Designing a minibinder against a Cytophagales peroxiredoxin

The target was a peroxiredoxin from Cytophagales, possibly a single domain of it: MRLKTGQSAPLFSLTDIYDREIDLSSYKNKNKKILISFFRNVACPFCNFRVHQLTKKNEKWKDKLEMIFFLESKKDVILRSIFHQEVSPIPIISDENKVMYQKYGIEKSAFKMFGTFISSKNRTTFNTAKKMGLDIDSGEKPVLTIPADFLLDENLNIIEAYYGSNTADNLPFERIEEAIFGKK

The starting binder was: ESEKDKRMRRELKRIYEQHFGNNPEFADDDEDILESPAMKEFLKALIEAFPDDPGYVEFAKMMMKYQDQ

Folding the sequences together gives this model.
Amino acid sequence: MRLKTGQSAPLFSLTDIYDREIDLSSYKNKNKKILISFFRNVACPFCNFRVHQLTKKNEKWKDKLEMIFFLESKKDVILRSIFHQEVSPIPIISDENKVMYQKYGIEKSAFKMFGTFISSKNRTTFNTAKKMGLDIDSGEKPVLTIPADFLLDENLNIIEAYYGSNTADNLPFERIEEAIFGKK
Amino acid sequence: ESEKDKRMRRELKRIYEQHFGNNPEFADDDEDILESPAMKEFLKALIEAFPDDPGYVEFAKMMMKYQDQ
């Protein structure tokens, strides 16, 4: 079931791929908003392109925003990826059993997955990601997960719950920037 | 969304309903769908429906490769 704006974010205390403890409750009252992004597996070029973009924004955003990334790939699969190794210090949590995906209401849809390629913009993004080497051959089976993003206020309440309409549809940067820097 | 994109989305919905028998807007798909015989026929139908879209055909063929394990 989808989460809604105004509700408290489901809490967790998990380790990331480098065995750091990531306890969501410890982010409360730290004068930063939090972006929690749920991605597909290591092999997904759209997800990897989004991770690339978010990582580039981190220098500008880090004084106002903490980011936490979930992948459904196994920890050792993620650790073999040079691209994902370079995401540090942003934590990546391996949730191969999708326990937190279920609690956040992350959707599974073959139709939305195949619908991604209808858009010429998304086909262009796919080709760009391939040229960047983001179509990583992880040996994993395809997944049905549709990425989603959750923007939390300083008290861990949800101010944006963004459920993608396809595998390339994520919370727009403009809405993130508006939340952390204010309008215009 | 272009008129081409709208036509492709309608065709994708039609093909999905033909092979899975439900409204895709309300589907909560199980991973089992990826390994079903219906998925293989669905992927073949996608390739036939969109032959002039090389990115889409490439993606459908990649999915068929995993299906043939």
């Amino acid at each position: 079931m989808r989460l809604k704006t105004g509700q408290s974010a489901p809490l967790f205390s998990l380790t990331d791929i480098y065995d750091r403890e990531i306890d969501l409750s410890s982010y409360k009252n730290k004068n930063k908003k939090i972006l929690i992004s749920f991605f597909r597996n290591v092999a997904c070029p759209f997800c990897n392109f989004r991770v690339h973009q978010l990582t580039k924004k981190n220098e500008k955003w880090k004084d106002k925003l903490e980011m936490i990334f979930f992948l459904e790939s196994k920890k050792d699969v993620i650790l073999r990826s040079i691209f994902h190794q370079e995401v540090s210090p942003i934590p990546i949590i391996s949730d191969e059993n999708k326990v937190m995906y279920q609690k956040y209401g992350i959707e599974k849809s073959a139709f939305k997955m195949f619908g991604t390629f209808i858009s010429s913009k998304n086909r262009t993004t796919f080709n760009t990601a391939k040229k960047m080497g983001l179509d990583i051959d992880s040996g994993e089976k395809p997944v049905l997960t549709i990425p989603a993003d959750f923007l939390l206020d300083e008290n861990l309440n949800i101010i944006e719950a963004y459920y993608g309409s396809n595998t390339a549809d994520n919370l727009p940067f403009e809405r993130i920037e508006e939340a952390i820097f204010g309008k215009k | 969304e272009s008129e081409k994109d709208k036509r492709m989305r309608r065709e994708l919905k039609r093909i999905y309903e033909q092979h899975f028998g439900n409204n895709p807007e309300f589907a909560d798909d199980d991973e089992d769908i990826l390994e079903s015989p219906a998925m293989k026929e669905f992927l073949k139908a996608l390739i036939e429906a969109f032959p002039d879209d090389p990115g889409y055909v490439e993606f459908a063929k990649m999915m068929m490769k995993y299906q043939d394990q």

Every structure here was computed, and every binding outcome was predicted from those models rather than measured.

Step 1. We begin with L34K, which made the design far less likely to bind, by the model. The binder's Leu34, in helix 2, had rested against the target's Pro142 and Leu144, whereas lysine found no lasting partner. A charged side chain was probably a poor match for that nonpolar patch. The starting design remained the baseline.

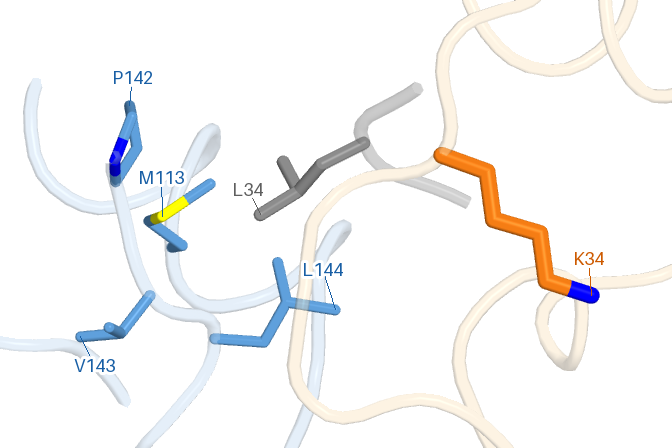
L34K near target Pro142 and Leu144, with the old side chain in gray, the new one in orange and target residues in blue. Only one of the repeated predictions is pictured each time, with dashes for its possible hydrogen bonds; the discussion ignores those that don't recur across predictions.

Step 2. The mutation F42K, in helix 3, was computed to be strongly unfavorable and was dropped. The binder's Phe42 had lain against target Phe114; with lysine there, the binder could not be placed reliably at all. Trading an aromatic ring for a charge may have disrupted both that contact and the binder's own core.

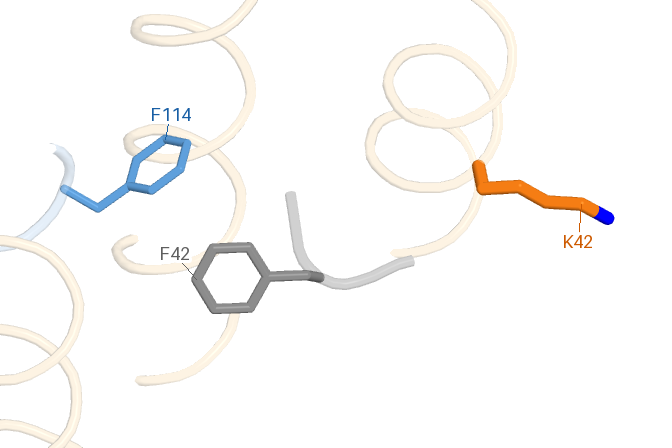
F42K beside target Phe114, with the variant overlaid on the earlier design's pose.

Step 3. E1A left the modelled interaction about as strong as before. Neither glutamate nor alanine at the binder's N-terminus engaged the target consistently, which probably explains the indifference. The baseline stood.

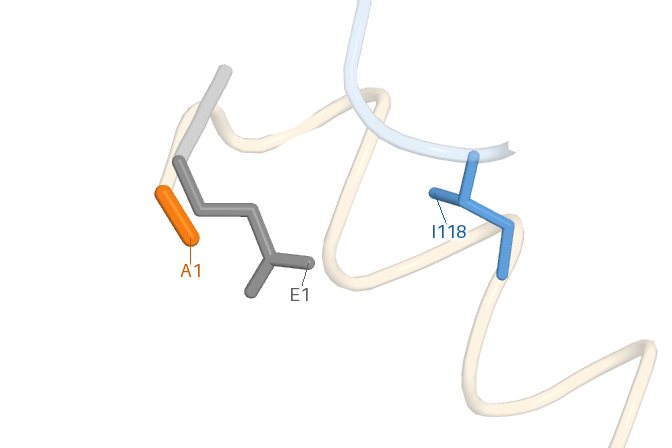
E1A, shown with target Ile118.

Step 4. With K13M, in helix 1, the modelled interaction got stronger. Both side chains touched target Phe111, but uncharged methionine plausibly suited the aromatic ring better. A binder loop also shifted: its Asp28 gained hydrogen bonds to target Ser109 and Ala110, while its Asp29 gave up a backbone bond to target Lys108. K13M joined the baseline.

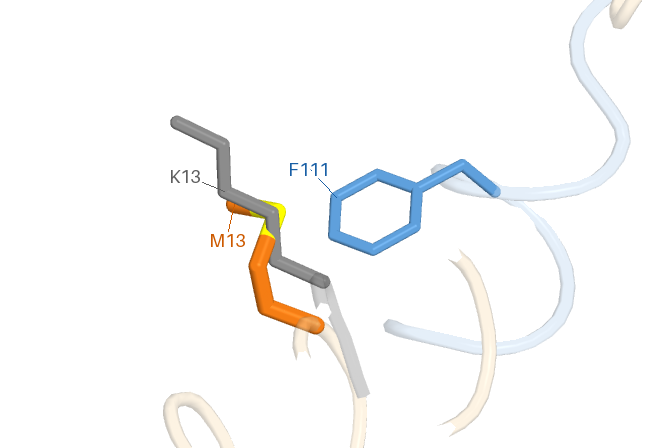
K13M beside target Phe111.

Step 5. Next came D53E and Y66W, which together outperformed the baseline in silico. In the loop before helix 4, binder Glu53 formed a salt bridge with target Arg123, where the baseline's aspartate had only touched it, although the starting model had shown that bridge too. In helix 4, binder Trp66 covered target Lys141 and Pro142, as tyrosine had. Longer reach or a broader ring could have helped, but their effects were not separated. Both were carried forward.

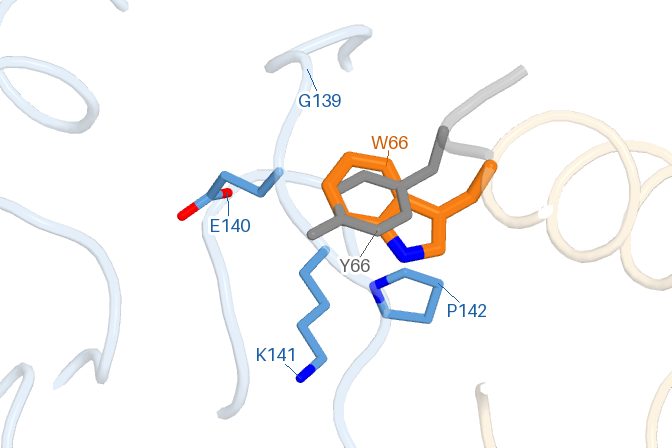
Y66W with target Glu140, Lys141 and Pro142.

Step 6. Pairing D5A with E35Y weakened the modelled interaction. The binder's Asp5, in helix 1, had touched target Ile118 and Ser119, hydrogen-bonded to the Ser120 backbone and paired with Arg123; alanine merely grazed Ile118. In helix 2, binder Tyr35 leaned on target Lys141 without the salt bridge that glutamate had made. Losing either acid might have been responsible, and neither mutation was kept.

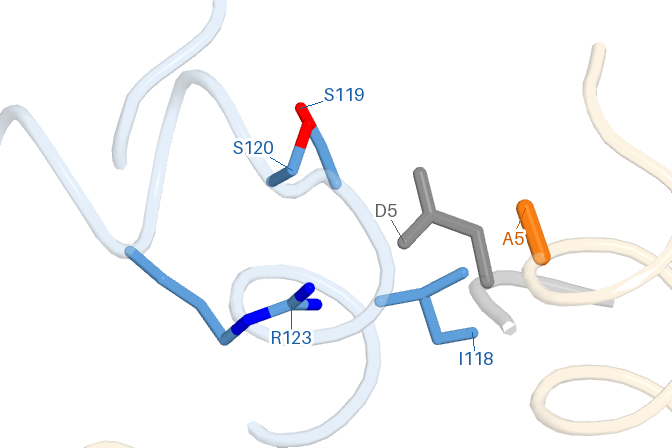
D5A with target Ile118, Ser119, Ser120 and Arg123.

Step 7. D28E and L43F together underperformed by a wide margin in silico and were discarded. Binder Glu28 preserved the loop's hydrogen bonds to target Ser109, Ala110 and Phe111, but brought its charge near target Glu107. Binder Phe43, in helix 3, met target Phe114 just as leucine had. Repulsion between the acids and crowding by the larger ring were both plausible causes.

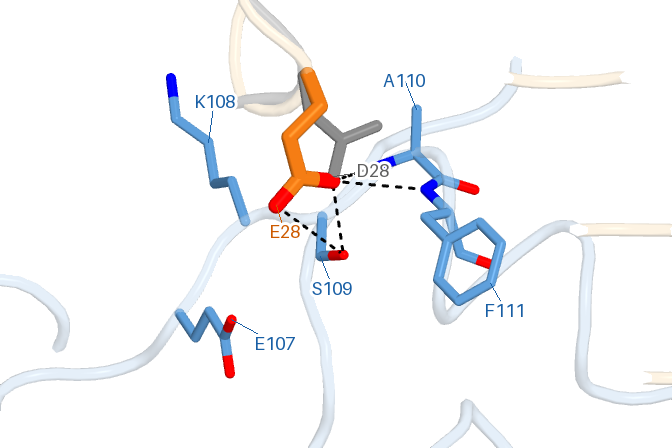
D28E alongside the target stretch from Glu107 to Phe111.

Step 8. With E31A and Y56R, binding became much less likely, by the model. In helix 2, binder Ala31 lost the glutamate's salt bridge to target Lys98 and its contacts with Lys108 and Leu144. In helix 4, binder Tyr56 had nestled against target Phe114 and Phe117 and hydrogen-bonded to the Phe114 backbone. Arginine bonded to the Phe117 backbone instead and put a positive charge near target Arg123. Either change could have spoiled the charge match, and the baseline was retained.

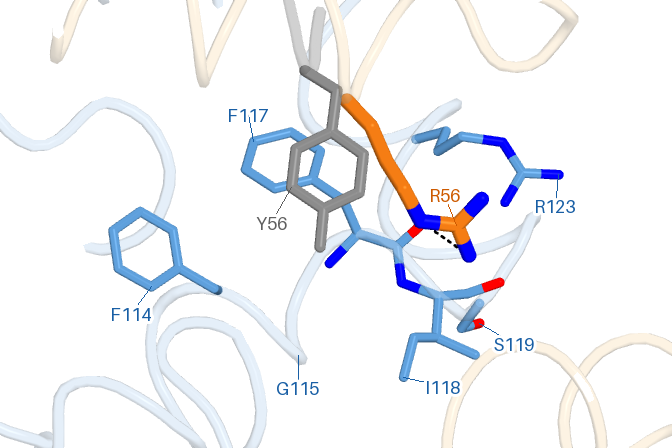
Y56R with target Phe114, Phe117, Ile118 and Arg123.

Step 9. The helix 4 mutations E58L and F59A were computed to be highly unfavorable. Binder Leu58 reached target Phe126 but gave up the glutamate's salt bridge to Lys130. Binder Phe59 had spanned target Met113, Phe114 and Phe117, of which alanine reached only Phe117. A hollow in the hydrophobic interface seemed a likely cost, though the lost charge pair may also have mattered. Neither went forward.

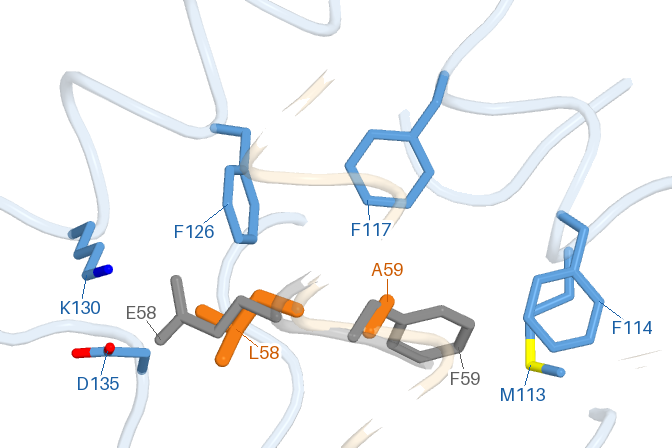
E58L and F59A with target Met113, Phe114, Phe117, Phe126 and Lys130.

Step 10. G55A made the design more likely to bind, by the model. The binder's Gly55, early in helix 4, had only brushed target Phe117 and Phe126, while alanine settled against both and against Arg123. The methyl group probably filled a small gap, and alanine may also have steadied the helix. Binder Asp5 lost its polar links to target Ser120 and Arg123, yet this design became the baseline.

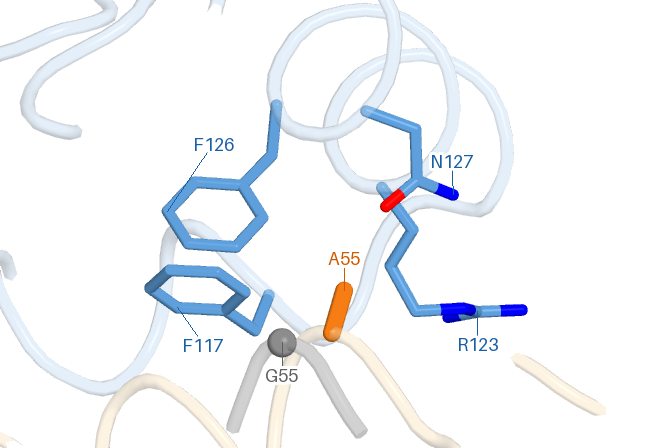
G55A among target Phe117, Arg123, Phe126 and Asn127.

Step 11. At the same position, A55Y underperformed in silico. Binder Tyr55 touched the same target residues as alanine, Phe117, Arg123 and Phe126, while binder Glu31 lost its salt bridge to target Lys108. The local contacts did not explain the decline, though the ring may have been too bulky and nudged the binder out of position. Alanine stayed.

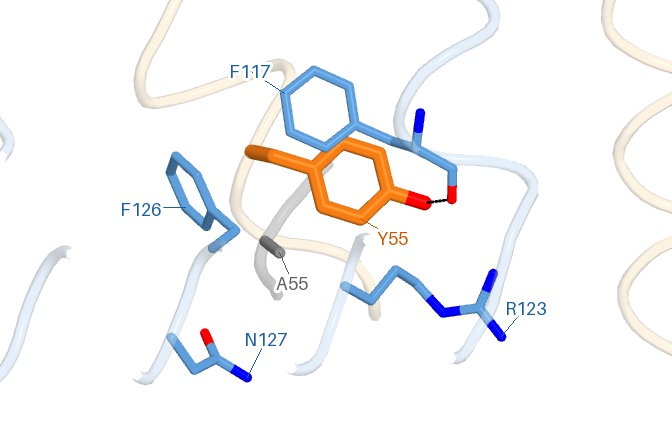
A55Y among target Phe117, Arg123, Phe126 and Asn127.

Step 12. The modelled interaction got weaker with Y56L. Binder Leu56 still met target Phe117, but lost the tyrosine's contact with Ile118 and its hydrogen bond to the Phe114 backbone. This suggested that nonpolar bulk alone was not enough, and that the ring's reach and its hydroxyl were useful here. The baseline kept tyrosine.

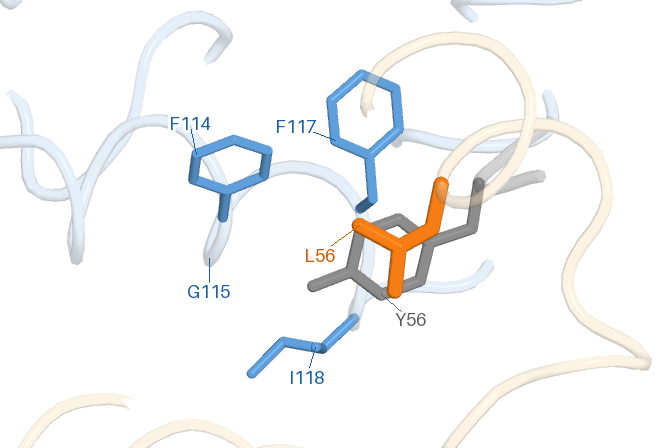
Y56L with target Phe114, Gly115, Phe117 and Ile118.

Step 13. Back in helix 1, R9L and M13F performed about level with the baseline in silico. Binder Leu9 kept the arginine's contact with target Ile118 and added Phe111, while binder Phe13 lay against Phe111 as methionine had. This edge seemed to accept different nonpolar side chains, unless opposing effects cancelled. The pair was not adopted.

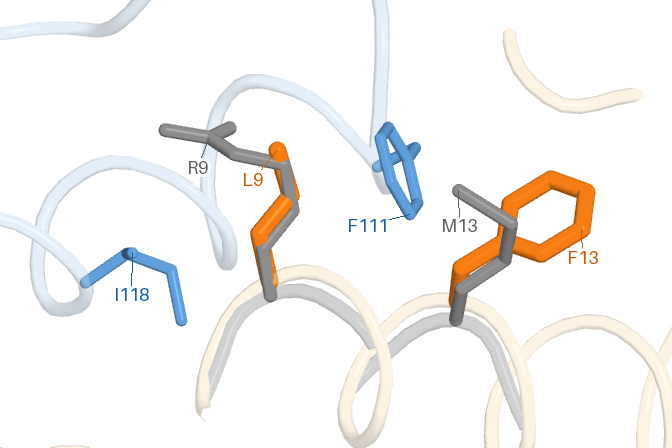
R9L and M13F with target Phe111 and Ile118.

Step 14. Combining E53R with A55F made the modelled interaction much weaker. Binder Arg53 replaced the salt bridge to target Arg123 with a meeting of positive charges. Binder Phe55 retained the alanine's neighbours and extended to target Asn127. Repulsion was a likely contributor, perhaps along with the crowding suspected for tyrosine in step 11. Both mutations were set aside.

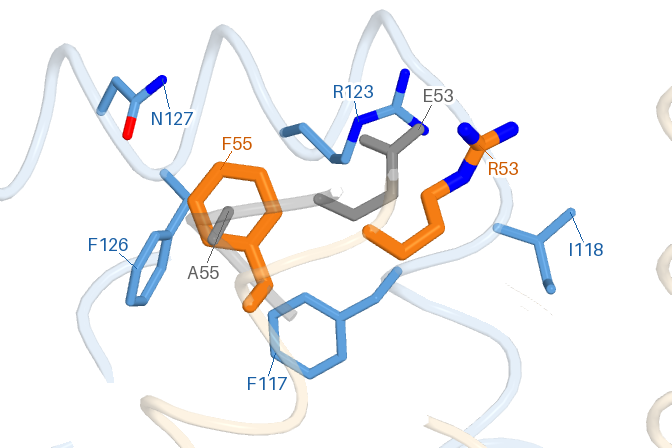
E53R and A55F with target Phe117, Arg123, Phe126 and Asn127.

Step 15. D5E was computed to be roughly neutral. Binder Glu5 stayed against target Ile118 and added hydrogen bonds to the side chain and backbone of Ser120. Such bonds may have offered little over the ones those groups could make with water. The baseline did not change.

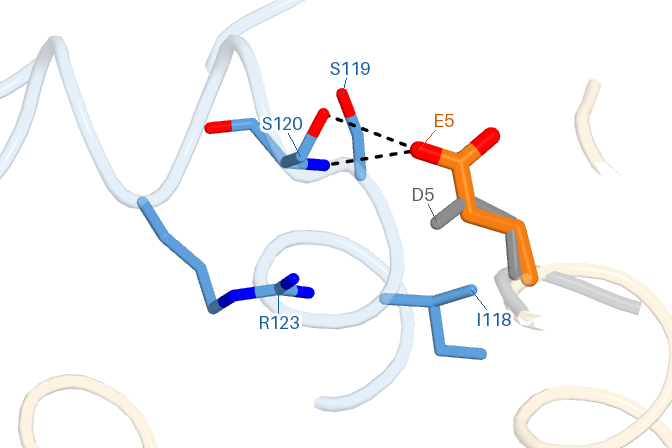
D5E with target Ile118, Ser119, Ser120 and Arg123.

Step 16. D28S with F59M left the design far less likely to bind, by the model. Binder Ser28 fell away from the target, giving up the aspartate's hydrogen bonds to target Ser109 and the backbone of Ala110 and Phe111. Binder Met59 held on to target Phe114 and Phe117 but lost Met113. The loosened loop, the missing ring or both could have been responsible, and neither mutation was kept.

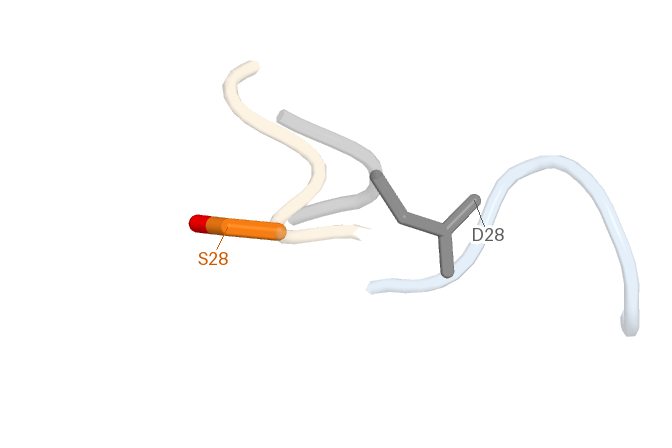
D28S, with the old binder overlaid on the new pose and no target residue near enough to draw.

The best design overall came from step 10 and carried K13M, D53E, G55A and Y66W. It far outperformed the starting binder in silico, and its interface was predicted with confidence.

Its sequence was: ESEKDKRMRRELMRIYEQHFGNNPEFADDDEDILESPAMKEFLKALIEAFPDEPAYVEFAKMMMKWQDQ

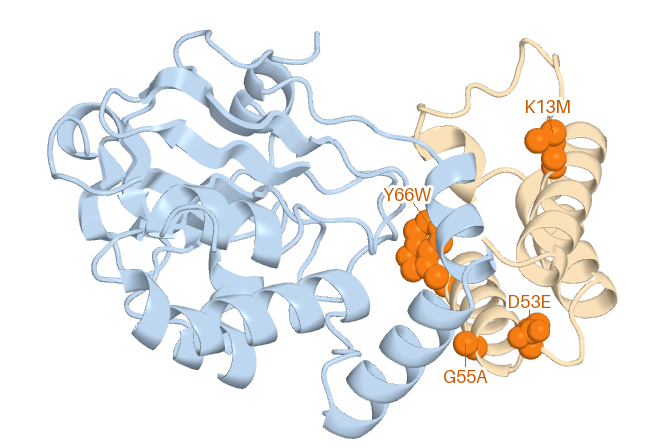
The whole final complex, with the target in pale blue, the binder in pale orange and side chains that differ from the start as orange spheres.

So what did this target want from a binder? The predictions favored a hydrophobic surface wrapped around the target's Phe111, Phe114, Phe117 and Ile118. Binder Leu12, Met39, Phe42, Leu43, Leu46 and Phe59 supplied much of it, helped by a nonpolar residue at position 13 and by Tyr56, which combined a ring with a hydrogen bond to the target backbone. At binder position 55, alanine was preferred to glycine or a large ring. Binder Leu34 and Trp66 covered a second patch around target Pro142.

Around that centre, the predictions favored acids facing the target's basic residues: binder Glu31 with target Lys98 and Lys108, and likewise Glu35 with Lys141, Glu53 with Arg123 and Glu58 with Lys130. Binder Asp28 secured its loop against target Ser109 to Phe111. These acids were only ever changed alongside another mutation, so their individual worth remained an inference. The things to avoid, by the model, were lysine at binder positions 34 and 42, bulk at 55 and the loss of tyrosine at 56, and probably also the loss of the ring at 59 and new positive charge beside target Arg123.